The binder covered a patch on the YokE-like PH domain-containing protein from Bacillus where an exposed β-strand runs beside the end of a helix. The patch offered aromatic and methionine side chains, a pair of glutamates, and backbone groups free for hydrogen bonding. The binder was a nanobody (VHH), and its three variable loops, CDR1 to CDR3, all reached this surface.

Target sequence: MNTLLTEAKHMLHYDEIIISSIKCSLETFQYRGAARPGVLILTNQKLFFYGPNMLGKAMFEEYSYHEISTIKEQKNLFGTKISILYGTEWVKFKYIQSSNPEAFVEKVREKILLSK

Starting nanobody: EVQLVESGGGLVQPGGSLRLSCAASGFTVSIYPMAWFRQAPGKEREGVSGILTGFGTTYYADSVKGRFTISSDNAKNTVYLQMNSLRPEDTAVYYCARGRSFDPDDRGPSRYNYWGKGTLVTVSS

In silico complex, binder last:
């Protein structure tokens, strides 16, 4: 957990501040139900996911606030899923490890609105 | 305001060398995936080399391994491609690109959302 955040700081500009983060898994399109574990990070400049593979090789995706149309949260039998509409693609995050994912989502919504 | 400007292309004989430069503005090269792609006439754009400076990661297409070297100079916010032992099949327009994402198992052009205009490299007797 702390190691993931420390490594993810390589993706930050010098004046970029982490506002919030959640440990989760990015759903991959290659395999139905497959997911890459990592951390979704909200900063004053961007939303991004960082999830290194088993060999520790970096994998990440940046989601610029102005390209996100909506963010939503869904609860089902397997827990909470967070989804964003980025450009024309739905990007999905599963296995959310947070006691208050609603607060994270609301902060992201605020950043999206301010970017418009 | 992200801009990528390539330079250093030209005409060179087989076996020669060129160094390509990609001057970046509007962002810091060391925190984003940076790559060189190339496109020969009538062919698809293909990845040549990439660098993720913050993680100390470089990669190369098999066809250029041992001949090409990617590097960056953070003070100049510039990425370089040193091309040695050039062959006629290296003839192409070379593009600098900045990625929106990085995956070591998928390095295709769809991961890159900013592109330079390209610089022509011609390797000919």
């Amino acid at each position: 957990m702390n190691t993931l955040l420390t490594e993810a700081k390589h993706m930050l500009h010098y004046d970029e501040i982490i506002i919030s983060s959640i440990k989760c898994s990015l759903e991959t399109f290659q395999y139905r139900g497959a997911a890459r574990p990592g951390v979704l990070i909200l900063t004053n400049q961007k939303l991004f996911f960082y999830g290194p593979n088993m060999l520790g090789k970096a994998m990440f995706e940046e989601y610029s606030y102005h390209e996100i149309s909506t963010i939503k949260e869904q609860k089902n039998l397997f827990g909470t899923k967070i989804s964003i509409l980025y450009g024309t693609e739905w990007v999905k995050f599963k296995y959310i490890q947070s006691s208050n994912p609603e607060a994270f989502v609301e902060k992201v919504r605020e950043k999206i609105l301010l970017s418009k | 305001e992200v801009q990528l400007v390539e330079s250093g292309g030209g005409l060179v004989q087989p076996g020669g060398s060129l160094r390509l430069s990609c001057a970046a503005s509007g962002f810091t090269v060391s925190i984003y995936p940076m790559a060189w792609f190339r496109q020969a006439p009538g062919k698809e754009r293909e990845g040549v080399s990439g660098i993720l400076t913050g993680f100390g990661t470089t990669y190369y297409a098999d066809s250029v391994k041992g001949r090409f070297t990617i590097s960056s100079d953070n003070a100049k916010n510039t990425v370089y491609l040193q091309m040695n032992s050039l062959r006629p099949e290296d003839t192409a327009v070379y593009y600098c690109a900045r990625g929106r994402s990085f995956d070591p198992d998928d390095r295709g052009p769809s991961r890159y959302n900013y592109w330079g205009k390209g610089t022509l490299v011609t390797v000919s007797s």

All structures and outcomes were computed rather than measured, so every effect on binding should be read as a prediction. Numbering runs sequentially along each chain, without an antibody scheme. Each round mutated the parent sequence, meaning the best nanobody up to that point.

## Round 1: p.Phe102Tyr and p.Pro104Ile

Both mutations fell in CDR3, where Phe102 lay against target Phe60 and shared a backbone hydrogen bond with it, and Pro104 rested on target Lys57. The variant was predicted to bind more weakly and was dropped.

Ile104 still met target Lys57, and Tyr102 kept the backbone bond but lost the packing on target Phe60. Other contacts shifted too, with both gains and losses. The added hydroxyl may have suited this nonpolar spot poorly, although neither mutation was tested alone.

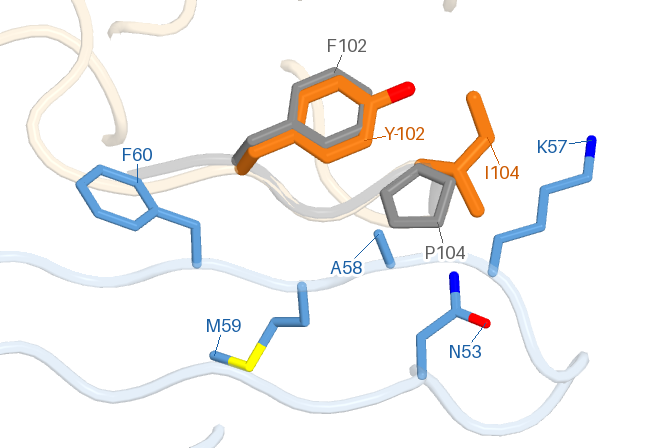
p.Phe102Tyr and p.Pro104Ile near target Lys57 and Phe60, with old side chains in gray, new ones in orange and target residues in blue. The close-ups each come from a single predicted structure, whose polar contacts are dashed; some don't hold up in repeat predictions, and the text doesn't count them.

## Round 2: p.Arg98Tyr and p.Asp105Ala

Two charged CDR3 residues were replaced: Arg98, which grazed target Glu62, and Asp105, which just reached target Arg36. Tighter binding was predicted, and the variant became the parent sequence.

Neither new side chain held a steady contact with the target, but binder Arg100 now packed against target Glu62. The benefit was perhaps indirect, through the way the loop settled, and could not be assigned to either mutation.

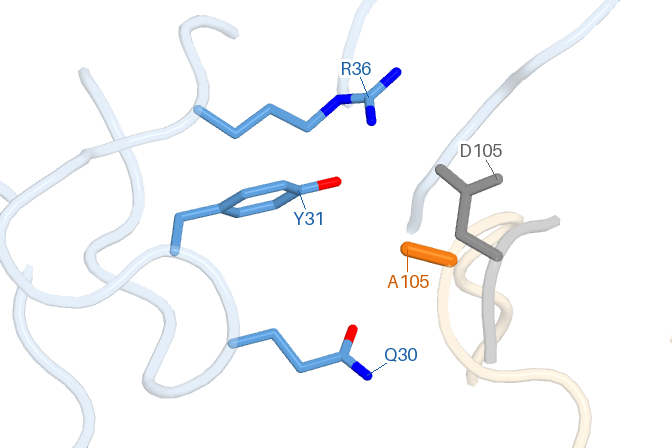
p.Asp105Ala with target Gln30, Tyr31 and Arg36.

## Round 3: p.Thr28Ser

This mutation removed a methyl group from CDR1 Thr28, which lightly brushed target His13. Predicted binding was essentially unchanged, so the parent sequence stayed. Ser28 made the same marginal contact, suggesting that the methyl group contributed little.

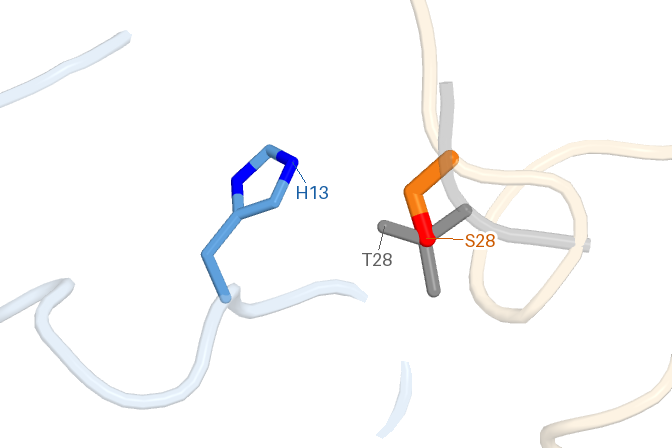
p.Thr28Ser beside target His13.

## Round 4: p.Thr28Ser and p.Leu52Ala

The same mutation near target His13 was paired with a shortening of CDR2 Leu52, which leaned on target Phe60. This combination was predicted to bind more tightly, and both mutations were carried forward.

Ala52 had no lasting target contact, but binder Tyr32 and Phe55 now packed against target Phe60, and binder Asp103 gained a hydrogen bond to target Asn53. Because p.Thr28Ser alone had been neutral, p.Leu52Ala was the likelier cause. Trimming the leucine may have let the aromatic rings close in.

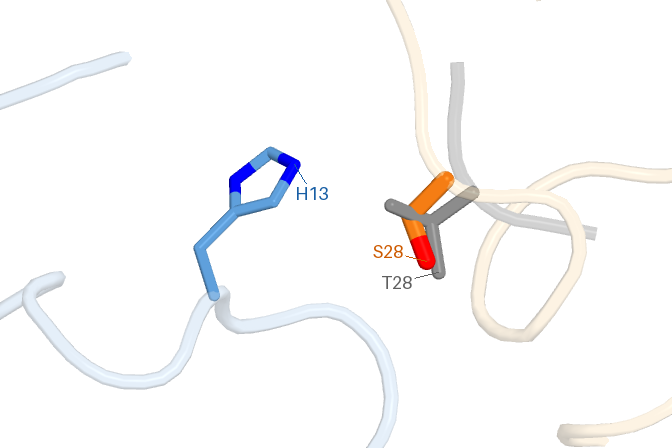
p.Thr28Ser, one mutation of this pair, next to target His13.

## Round 5: p.Thr53Ile

CDR2 Thr53, which had no stable contact with the target, became a nonpolar isoleucine. The model predicted tighter binding, and Ile53 entered the parent sequence. It did not engage the target either, so the contacts left the gain unexplained.

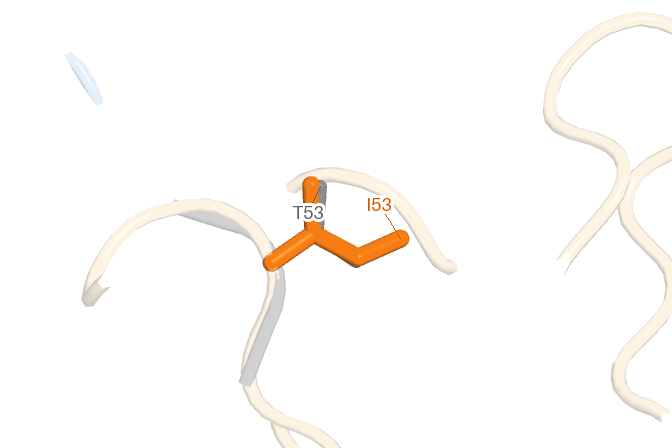
p.Thr53Ile, with no target residue close enough to be drawn.

## Round 6: p.Phe55Leu and p.Arg100Ser

CDR2 Phe55 sat among target His10, Met11, Tyr50, Ala58, Met59 and Phe60. CDR3 Arg100 lay along target Glu62, their backbones joined by a hydrogen bond. With both replaced, the nanobody was predicted to bind far more weakly and was set aside.

It could not be placed reliably on the target, so no new contacts could be read. Leucine lacks the broad face of a ring and serine is much shorter than arginine, and either loss could have been responsible.

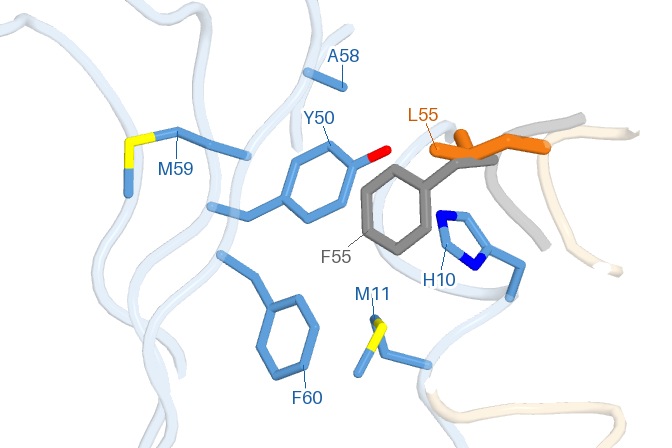
p.Phe55Leu laid onto the parent sequence's pose, among target His10, Met11, Tyr50 and Phe60.

## Round 7: p.Ile31Pro and p.Pro104Leu

CDR1 gained a proline in place of Ile31, which touched target Met11 and His13, while CDR3 lost the proline that rested on target Lys57. Predicted binding weakened greatly, and neither mutation was kept.

Pro31 held only target Met11, while binder Tyr32 took up target His13. Leu104 moved to target Gly56 and formed a backbone hydrogen bond with target Ala58. Binder Pro33 also left target Phe60, and binder Phe55 left target His10. Changing prolines probably reshaped the loops, at a cost that the new hydrogen bonds did not repay.

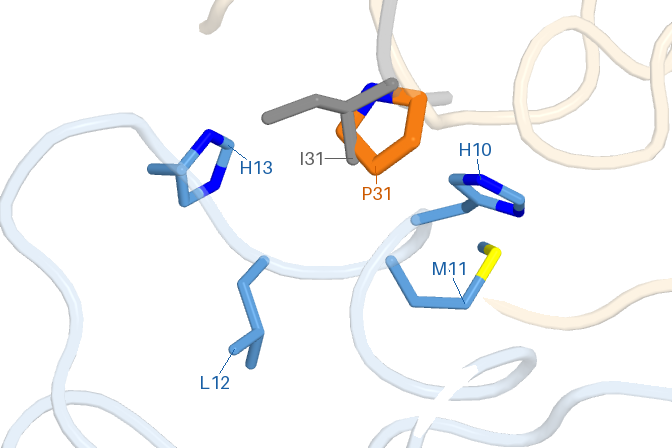
p.Ile31Pro facing target Met11 and His13.

## Round 8: p.Ile31Val and p.Gly54Phe

Ile31, the partner of target Met11 and His13, was shortened, and CDR2 Gly54, which skimmed target His10, received a large ring. The resulting nanobody was predicted to bind much more weakly, leaving the parent sequence in place.

No dependable bound structure emerged. Valine may have fallen short of its partners, or phenylalanine may have been too bulky for the glycine's place.

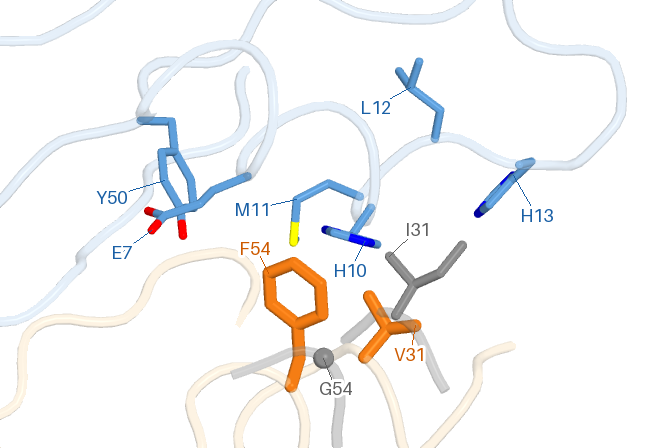
p.Ile31Val and p.Gly54Phe near target His10, Met11, His13 and Tyr50.

## Round 9: p.Phe55Glu

Glutamate replaced the Phe55 ring, which bridged the target's helix at His10 and Met11 and its strands around Tyr50 and Phe60. Far weaker binding was predicted, and the variant was discarded.

Its position on the target was uncertain. A carboxylate is costly to remove from water, and this largely nonpolar site probably offered little in return.

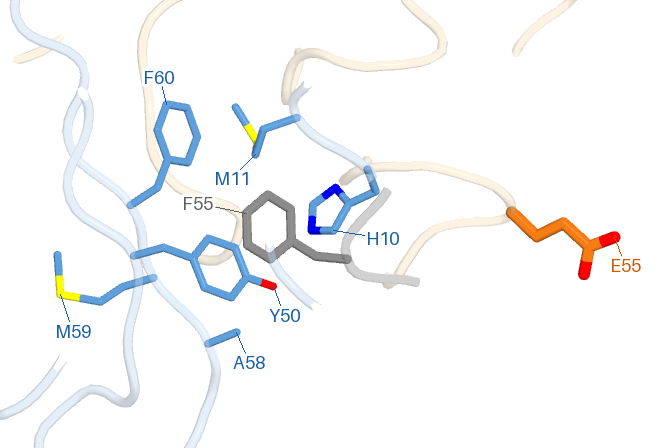
p.Phe55Glu superimposed on the parent sequence's pose, with target Met11, Tyr50, Ala58 and Phe60.

## Round 10: p.Arg100Ile

Arg100, which met target Glu62 through packing and a backbone hydrogen bond, was this time mutated alone. The isoleucine variant was predicted to bind far more weakly and was not retained.

The model found no convincing placement for it. Although isoleucine can make the same backbone bond, its short, branched, uncharged side chain was probably a poor match for this acidic stretch of the target.

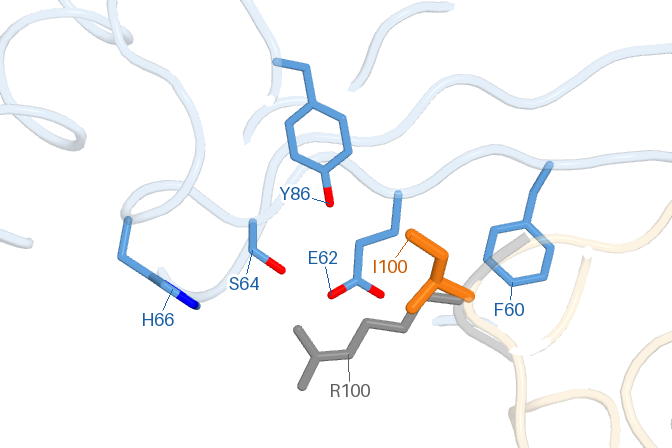
p.Arg100Ile laid onto the parent sequence's pose, near target Phe60, Glu62 and Ser64.

## Round 11: p.Pro104Thr

Threonine replaced Pro104, the CDR3 residue against target Lys57. The prediction was for much weaker binding, so the proline stayed.

Thr104 packed against target Gly56 and Ala58 and hydrogen-bonded to their backbones. However, binder Tyr32, Phe55 and Asp103 lost their respective interactions with target Met11, His10 and Asn53, the last a hydrogen bond. Leucine had shifted similarly in round 7, whereas isoleucine had stayed on target Lys57 in the milder setback of round 1. Proline may have held the loop in a shape that suited the rest of the interface.

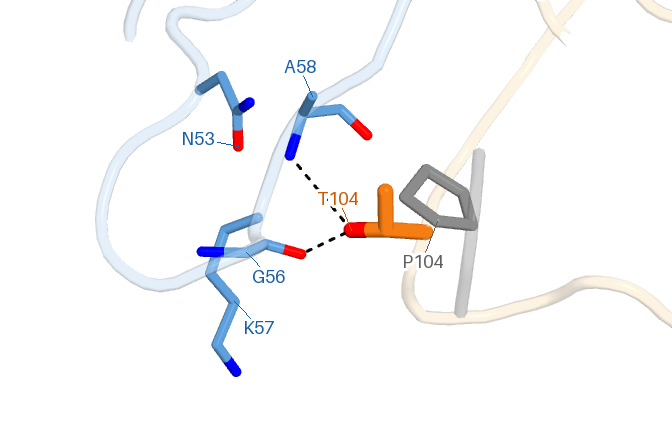
p.Pro104Thr with target Asn53, Gly56, Lys57 and Ala58.

## Round 12: p.Ile31Thr and p.Phe102Asn

Smaller, polar residues replaced Ile31, which lay on target Met11 and His13, and Phe102, which paired with target Phe60. This nanobody was predicted to bind far more weakly and went no further.

Its bound arrangement could not be trusted. A loss of nonpolar packing in both loops was plausible, but this round could not separate the two effects.

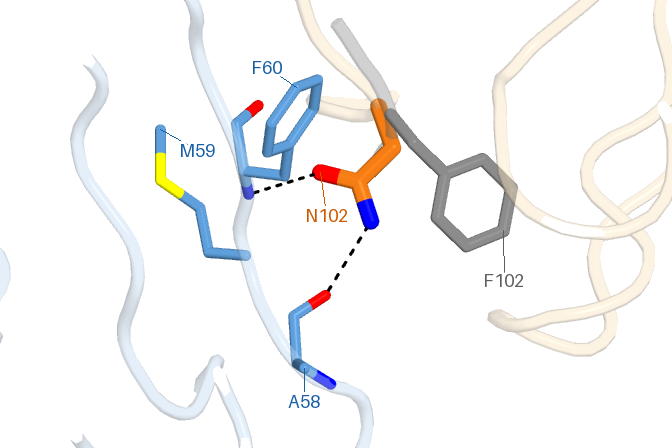
p.Phe102Asn beside target Ala58, Met59 and Phe60.

## Round 13: p.Ile31Thr

The threonine mutation was next made alone, at the same contact with target Met11 and His13. Binding was again predicted to be far weaker, and the parent sequence was unchanged.

Thr31 kept target Met11 but lost target His13, as proline had. A salt bridge gained between binder Arg111 and target Glu61 did not compensate. The position seemed to need isoleucine's full nonpolar bulk, a reading also consistent with the valine variant.

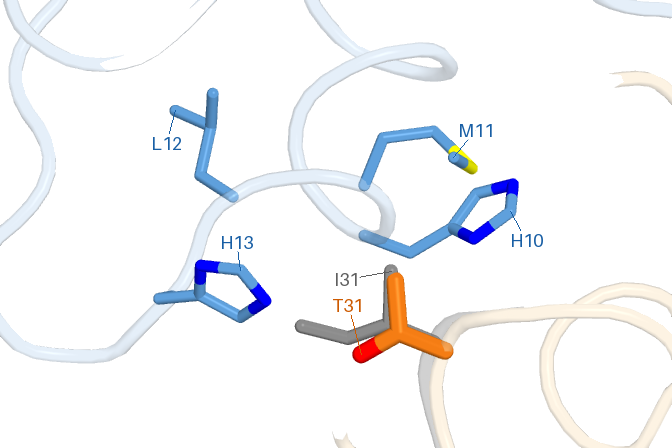
p.Ile31Thr against target His10, Met11, Leu12 and His13.

## Round 14: p.Phe55His and p.Arg111Asp

Histidine replaced Phe55 in the site around target Met11, Tyr50 and Phe60, and the charge was reversed at CDR3 Arg111, which grazed target Phe60 and Glu61. Predicted to bind much more weakly, the variant was rejected.

No reliable complex was obtained. Histidine's smaller, polar ring may have filled the site poorly, and target Glu61 may have repelled the aspartate.

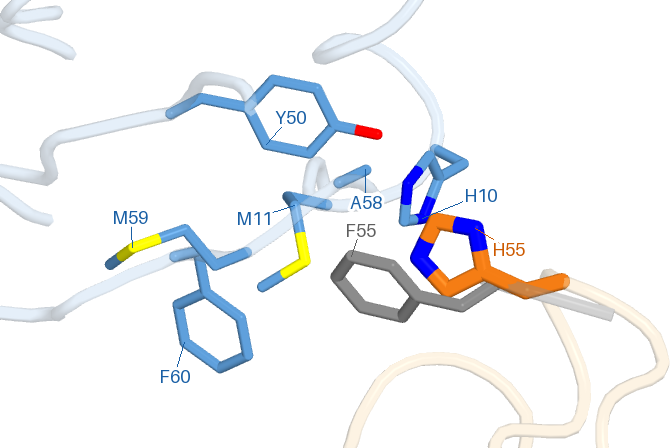
p.Phe55His overlaid on the parent sequence's pose, amid target His10, Met11, Tyr50 and Phe60.

## Round 15: p.Pro33Ala

CDR1 Pro33, which pressed against target Phe60, became alanine. This variant was predicted to bind far more weakly and was not adopted.

It settled into no clear binding mode. Losing the proline ring probably removed both a nonpolar contact and a restraint on the loop.

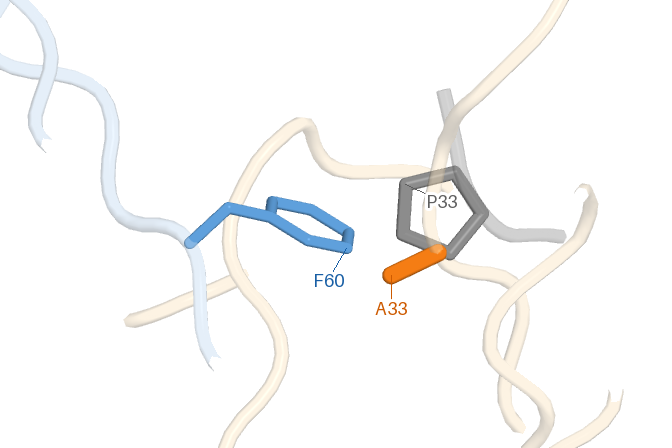
p.Pro33Ala next to target Phe60.

## The resulting design

The best nanobody came from round 5 and carried p.Thr28Ser, p.Leu52Ala, p.Thr53Ile, p.Arg98Tyr and p.Asp105Ala. It was predicted to bind far more tightly than the starting design, with a confidently modeled interface.

Final nanobody: EVQLVESGGGLVQPGGSLRLSCAASGFSVSIYPMAWFRQAPGKEREGVSGIAIGFGTTYYADSVKGRFTISSDNAKNTVYLQMNSLRPEDTAVYYCAYGRSFDPADRGPSRYNYWGKGTLVTVSS

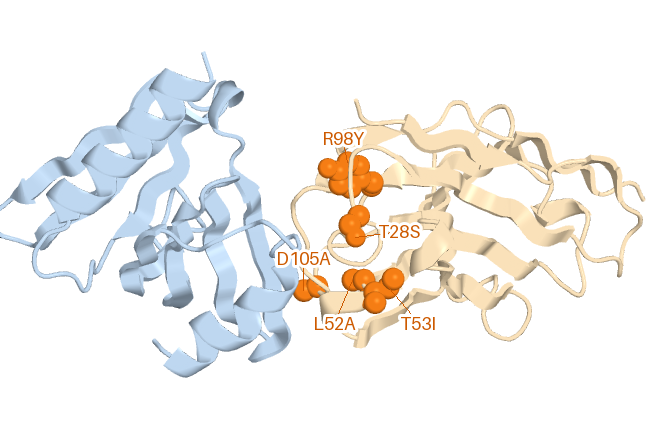
The whole final complex, with the target in pale blue, the binder in pale orange and side chains that differ from the start as orange spheres.

## What the predictions favored

The predictions favored nonpolar and aromatic side chains over the target's helix and adjoining strand. Binder Ile31 covered target Met11 and His13, while binder Tyr32, Pro33, Phe55 and Phe102 surrounded target Phe60. Binder Tyr32 also hydrogen-bonded to target Glu62.

In CDR3, they favored backbone pairing of Arg100 and Phe102 with target Glu62 and Phe60, with a long, positive side chain at position 100. Binder Ser101 lay against target Glu61, and binder Pro104 against target Lys57. Binder Asp103 formed a salt bridge with target Arg36 and a hydrogen bond with target Asn53. Binder positions 32, 101 and 103 were never varied, so their preferences remained untested.

The predicted gains came from mutations around this core, most likely including a small residue at position 52. The predictions argued against a smaller or polar residue at binder position 31, a negative charge at 55, isoleucine at 100, and the loss of proline at 33 or 104, even when a replacement brought new hydrogen bonds.